The target is NADPH-dependent FMN reductase from Bacillaceae.

Target sequence: MRQIVILSGSPSEHSRSDRALDQLKEIAMDQGYNVQFFSVRDVSPEALFYTRFNDPEVVTIGDALRAADGVIIGSPVYKASYTGVFKALIDLLPEDILKGTPVLPIMVGGSSKHLLAIEFALKPLLATLKAELLQGVYILDTQIDKIKTPAIQDAVLMNRIQDQIKQLTIAIEKKCAYEAKDTIS

Starting minibinder sequence: HITDEEFIQQIENVTAEEIQAILRKFLGVNVTLEQAEAVAKVVKGSRIREIIKESARVFLSSAKNEGEKEKIRSEILNDLAQEALKVYQQLQAQ

Structure prediction before any mutation:
């Protein structure tokens, strides 16, 4: 069964960005994927601040990312960028951790002024990890309900998200079919 | 008033006059119509313009009233003006 890892860059409990990522988790599970959900909040502040590369949670996240067939990475927009704690976690991971891995980037922001944070901040960072990047989705805070389930109810946004997950699944199946062909031959 | 689809088509088929206007309005940059025409041609093929267009469609769909739509359209045009400025600067460097 195919594995998707979700990595959240939100330092806040109950954030809108985590609610959006939870909904993407539900969509992926409904399509038959196993999904693991990790957060910057799973890693101790000391490990992030003092760059403890061998922290057990950092190792666990790194191992899961390397084994994943596809990855979804989401961050709220802080100062037109991903969060500082997300960068701190990324700094602890191997440089090629996402090599050949299809990655769906997600950002959640309070203003459409920052919609290009995904293109100019998040995607360039993920490219240094050798990710095979999809276009991704920028979501406004106002499009994510803090309480109701599903958290995202707008049909146009949901269609956009489902299209991006479809592109992710296509990329996963191409990667896995290629790997199976190499093993047999 | 402009519909969501009319606004999306404006981004899709952005004209030289529109490039000139958004550069002036949002960034205080004045270009000739000839310069704006060259910029518009590049912007219409731009991956960034396509992302701006798709995001605009999604944001407008969830707006509750015309005031929110006007704010979203203004912000989207500002993003388009930023792309236009980058293209203008690239063309000047040739």

Every structure described here, and every gain, loss or lack of change, was computed rather than measured.

In the first trial, binder Glu75 was mutated to His, and predicted affinity was lower than for the starting design. The glutamate, in helix 5, had formed a hydrogen bond to target Ser112 and rested against target Lys113. The variant could not be placed reliably on the target, so its contacts were unknown. Histidine may have lacked the reach or negative charge that suited this loop.

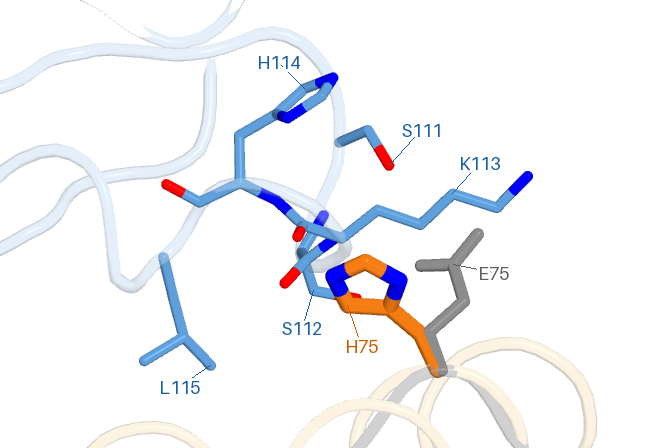
Binder Glu75 to His, overlaid on the earlier design's pose, with the old side chain in gray, the new one in orange and target residues Ser111 through Leu115 in blue. The close-ups each come from a single predicted structure, whose polar contacts are dashed; the text goes by what most predictions agree on, which may be fewer bonds.

Mutating Phe59 to Glu in binder helix 4 was computed to be unfavorable. The phenyl ring had sat against target Ser112, Leu115, Tyr138 and Leu140, a largely nonpolar patch. No trustworthy model of the new complex emerged, but burying a carboxylate there would probably have stripped it of water without offering a compensating charge.

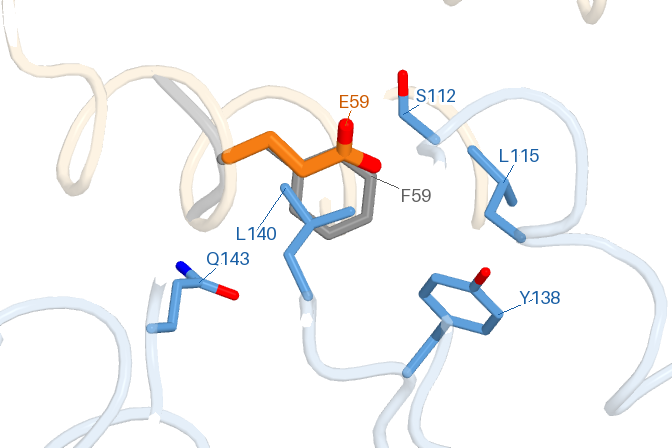
Binder Phe59 to Glu, overlaid on the earlier design's pose, near target Leu115, Tyr138 and Leu140.

The next variant, binder Ser61 to Asn, was inferior by the score. This helix 4 serine had hydrogen-bonded to target Asp154 and touched target Val156. Asparagine can also donate hydrogen bonds, but its bulkier amide may not have matched the spacing. The variant's position on the target was too uncertain to check this.

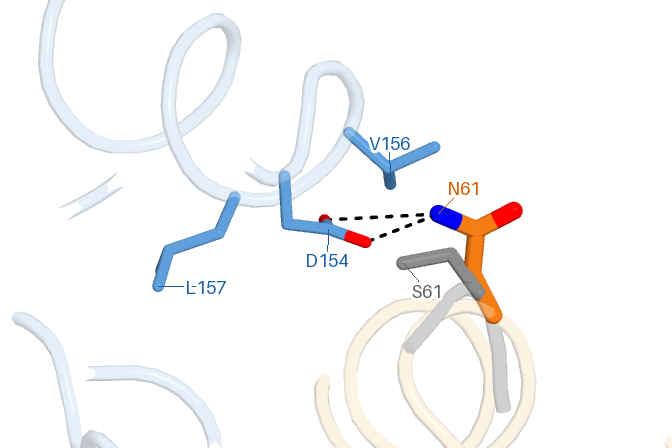
Binder Ser61 to Asn beside target Asp154, Val156 and Leu157.

With binder Phe59 changed to Tyr, predicted affinity was lower, and the binding mode was unresolved. Tyrosine adds only a hydroxyl to the ring, which suggested that the patch around target Tyr138 and Leu140 had little tolerance for extra length or polarity. The starting sequence remained the best design so far.

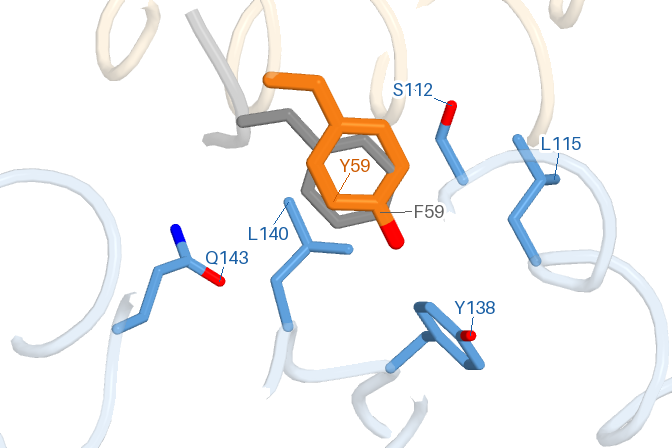
Binder Phe59 to Tyr among target Ser112, Leu115, Tyr138 and Leu140.

The fifth trial changed Glu83 to Tyr in binder helix 5, and predicted affinity was higher. The glutamate had made no consistent contact, whereas the tyrosine grazed target Leu116 and Phe120. An aromatic ring plausibly suited these nonpolar neighbors better than a charge did. The gain came even though binder Glu54 lost its hydrogen bond to target Gln135 and its salt bridge with target Arg160. Tyr83 was carried forward.

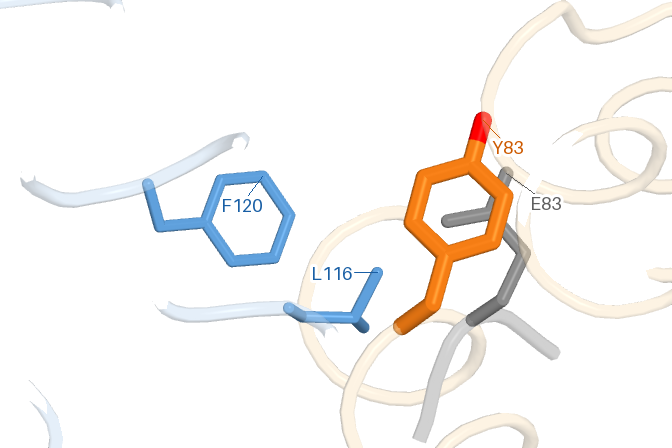
Binder Glu83 to Tyr near target Leu116 and Phe120.

On this background, binder Phe59 to Val was computed to be unfavorable. Of the target residues that phenylalanine had covered, valine reached only Leu140, and binder Ser62 lost its hydrogen bond to target Gln143. Being hydrophobic was apparently not enough for a side chain too short to span the patch.

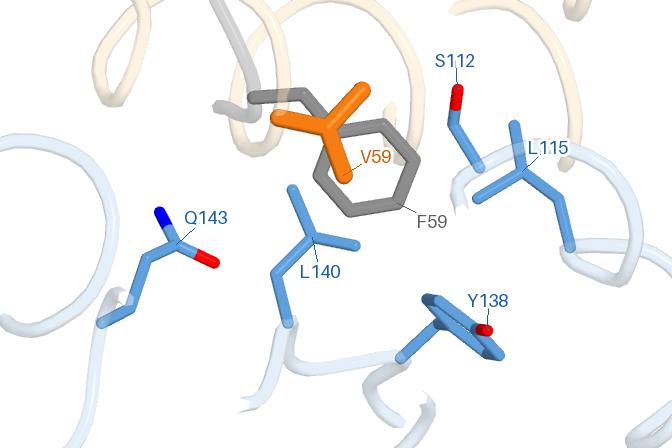
Binder Phe59 to Val with target Leu115, Tyr138, Leu140 and Gln143.

Changing Lys86 to Ile in binder helix 5 left predicted affinity about the same. Both residues lay against target Phe120, presumably because the hydrocarbon stem of lysine can serve much as an aliphatic side chain does. Binder Glu54 regained its links to target Gln135 and Arg160 without evident benefit, and Lys86 was retained.

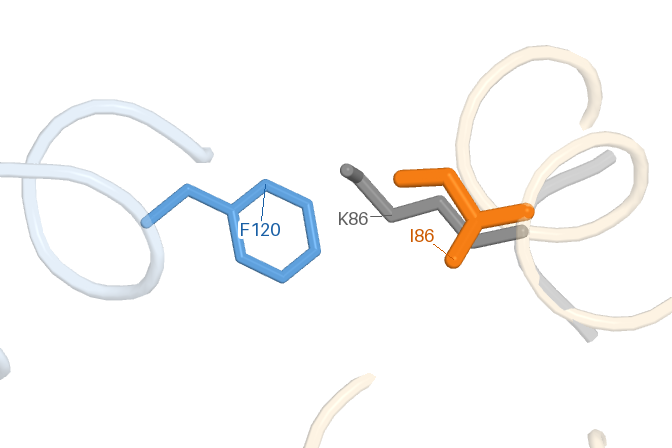
Binder Lys86 to Ile next to target Phe120.

When Ile72 was mutated to Thr in binder helix 5, predicted affinity was far lower. The isoleucine had only brushed target Ser112, and the variant had no dependable placement. So light a contact did not explain so large a loss. One possibility was that Ile72 supported the binder's own fold, a job the smaller, polar threonine would do poorly.

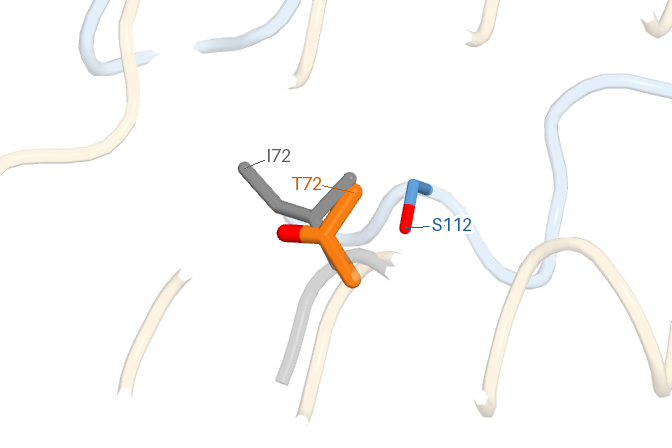
Binder Ile72 to Thr near target Ser112.

Binder Ser61 to Gln was inferior by the score to the best design so far. Glutamine kept the contact with target Val156 but lost the hydrogen bond to target Asp154. That aspartate bonded to binder Ser62 instead, while binder Val58 traded target Arg160 for Val156. Together with the asparagine result, this suggested that a short hydroxyl fitted position 61 better than an amide.

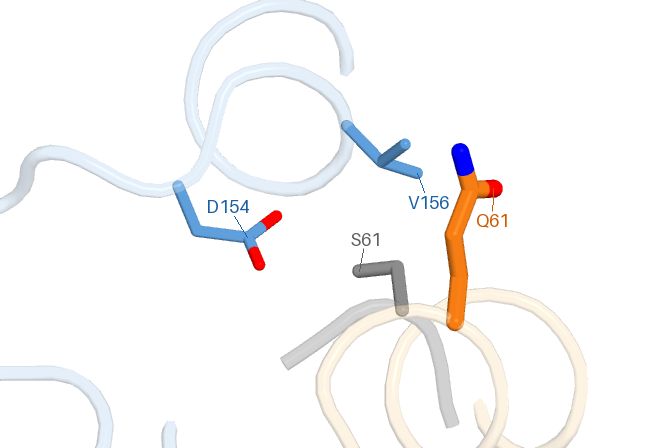
Binder Ser61 to Gln beside target Asp154 and Val156.

In the tenth trial, Ile48 to Asn in binder helix 4 was computed to be unfavorable. Isoleucine had nestled against target Leu116, Glu119 and Phe120, all of which asparagine merely skimmed. Binder Ile51 picked up target Leu116, and binder Val58 lost target Arg160. A polar amide was probably a poor cover for the leucine and phenylalanine.

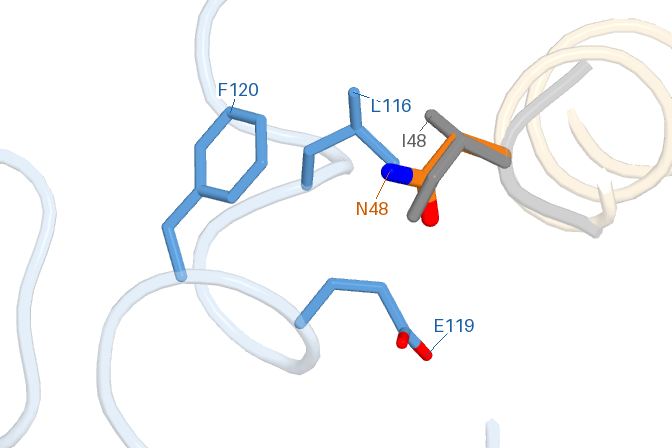
Binder Ile48 to Asn facing target Leu116, Glu119 and Phe120.

Predicted affinity was much lower after binder Phe59 was mutated to Met. No reliable arrangement was found to show what became of the contacts with target Ser112, Leu115, Tyr138 and Leu140. Methionine is nonpolar but flexible, and the site may have needed a broad, rigid ring, although the size of the drop remained unexplained.

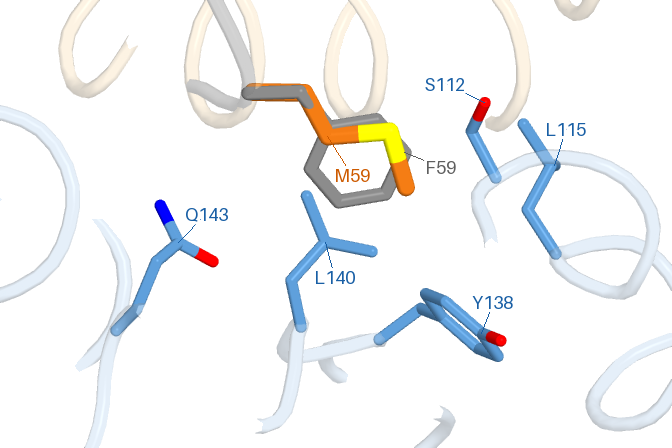
Binder Phe59 to Met among target Ser112, Leu115, Tyr138 and Leu140.

The variant with Asn78 changed to Glu in binder helix 5 was superior by the score. Asparagine had had no lasting contact with the target, while glutamate just reached target Lys113. No salt bridge appeared, but a looser attraction between opposite charges may have helped, as may the greater tendency of glutamate to form helices. The best design so far now carried Glu78 and Tyr83.

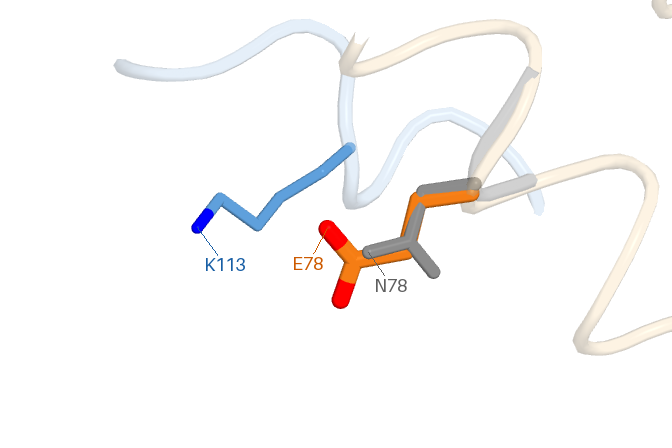
Binder Asn78 to Glu near target Lys113.

At the adjacent binder position, Asp79 to Ala was computed to be strongly favorable. Both side chains contacted target Lys113 and Leu115, so the likely difference was chemical: alanine removed a charge from beside the leucine, and it also favors helices. Nearby, binder Glu75 settled against target Ser111, and binder Glu78 against target Lys113. Farther away, binder Arg47 gained a hydrogen bond to target Gln135 and was no longer close to the like charge of target Lys123, while binder Ile51 lost touch with Gln135. These shifts may have contributed too. Ala79 joined the best design so far.

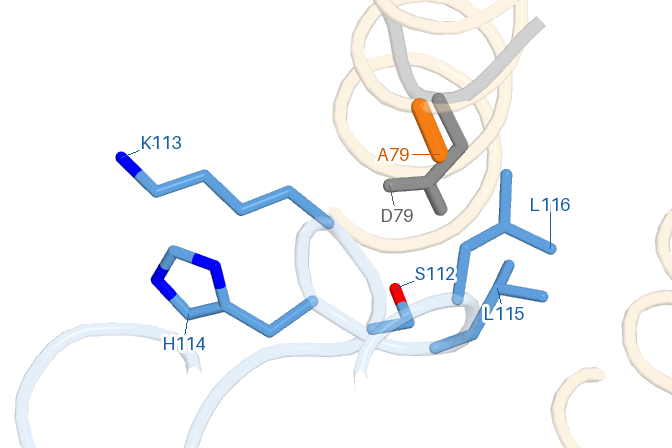
Binder Asp79 to Ala alongside target residues Ser112 through Leu116.

Binder Ile48 to Tyr was computed to be roughly neutral. Tyrosine still met target Glu119 and Phe120 but no longer Leu116. Binder Arg47 exchanged its hydrogen bond to target Gln135 for a salt bridge with target Glu119, again near target Lys123. Unlike asparagine, the ring seemed to offer enough nonpolar surface to stand in for isoleucine, but the mutation was not kept.

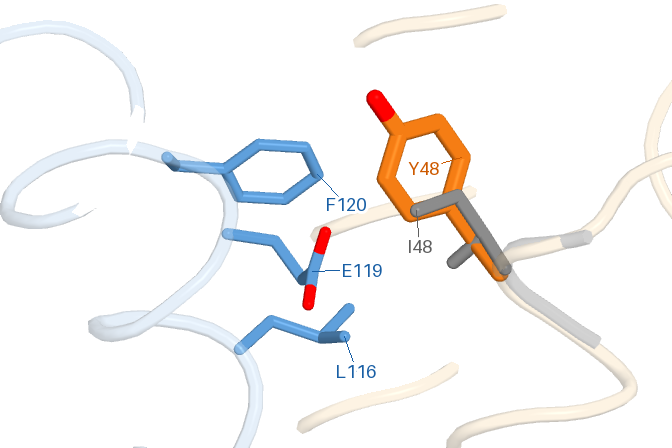
Binder Ile48 to Tyr facing target Leu116, Glu119 and Phe120.

Mutating binder Tyr83 to Trp gave a design that was comparable by the score. Tyrosine by now leaned on target Phe120, and the larger indole reached target Leu116 as well. Binder Arg47 and Glu54 formed salt bridges with target Glu119 and Arg160, respectively. However, Arg47 left target Gln135 and approached target Lys123, and binder Ile48 lost contact with Glu119. The gains and losses may have canceled, and Tyr83 stayed.

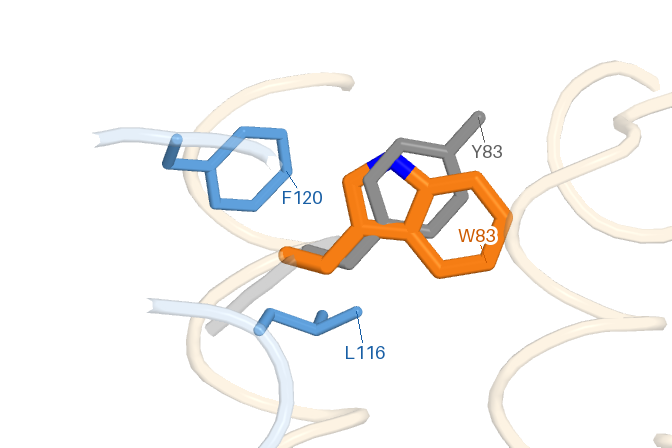
Binder Tyr83 to Trp near target Leu116 and Phe120.

With Ser55 changed to Pro in binder helix 4, predicted affinity was lower. Serine had fitted against target Leu115, which proline scarcely reached. Binder Arg47 and Glu54 lost their hydrogen bonds to target Gln135, and binder Ile48 parted from target Glu119. Proline lacks the backbone amide hydrogen used within a helix, so a distortion could have accounted for these scattered losses.

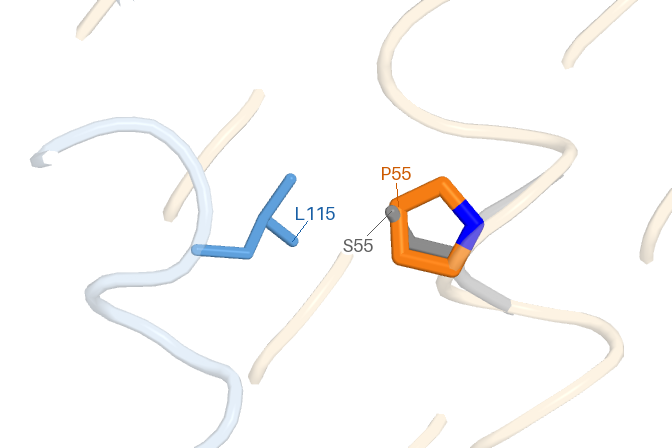
Binder Ser55 to Pro next to target Leu115.

Ile76 to His in binder helix 5 was computed to be unfavorable. Isoleucine had made only glancing contact with target Ser112 and Leu115, whereas histidine hydrogen-bonded to the serine and pressed against the leucine. Yet binder Phe59 lost its own contact with Leu115, binder Ser61 lost its bond to target Asp154, and binder Arg47 gave up target Gln135 while nearing target Lys123. The new contacts appeared to cost more elsewhere than they supplied.

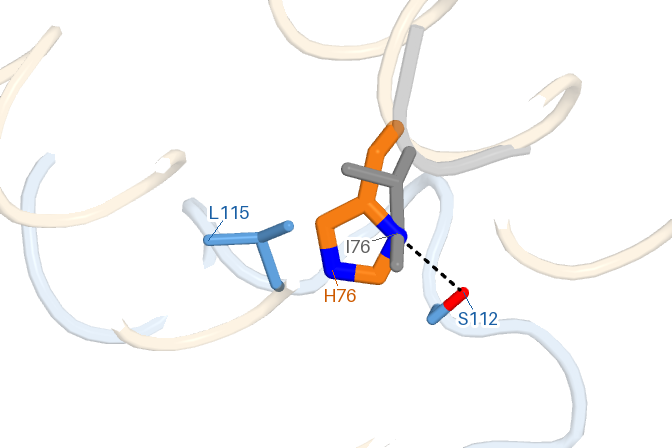
Binder Ile76 to His beside target Ser112 and Leu115.

The best design overall came from the thirteenth trial and combined Asn78 to Glu, Asp79 to Ala and Glu83 to Tyr. Its predicted affinity was far higher than that of the starting design, and its interface was modeled with confidence.

Final sequence: HITDEEFIQQIENVTAEEIQAILRKFLGVNVTLEQAEAVAKVVKGSRIREIIKESARVFLSSAKNEGEKEKIRSEILEALAQYALKVYQQLQAQ

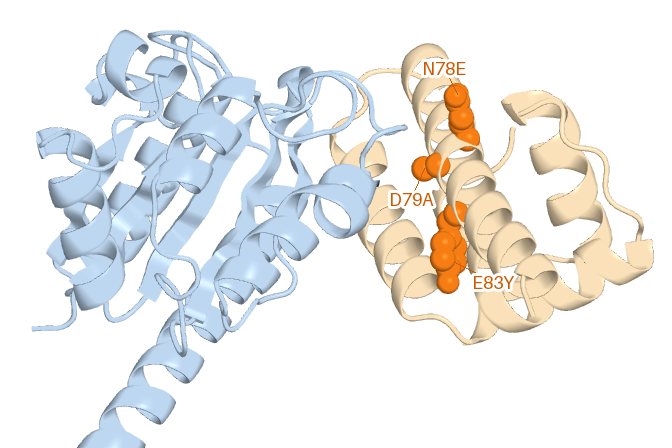
The final complex, with the target in pale blue, the binder in pale orange and the side chains that differ from the start as orange spheres.

Against this target, the predictions favored nonpolar contacts along binder helix 4, bordered by hydrogen bonds. Binder Phe59 covered target Leu115, Tyr138 and Leu140 and was preferred to Glu, Tyr, Val and Met. Binder position 48 accepted Ile or Tyr against target Phe120, and Ser61 was preferred to either amide opposite target Asp154. Binder Ile51, Ile52 and Val58 added packing, while Arg47 and Glu54 bonded to target Gln135 and Ser62 to target Gln143, although these positions were never varied.

On binder helix 5, the predictions favored Glu75 and Glu78 by the target loop from Ser111 to Lys113, a small, uncharged Ala79 against target Leu115, and an aromatic Tyr or Trp at position 83 beside target Phe120. Position 86 tolerated Lys or Ile. The computed results weighed against a negative charge at binder positions 59 and 79, small polar replacements for Ile48 and Ile72, proline at position 55, and histidine at 75 or 76, even where it added a hydrogen bond.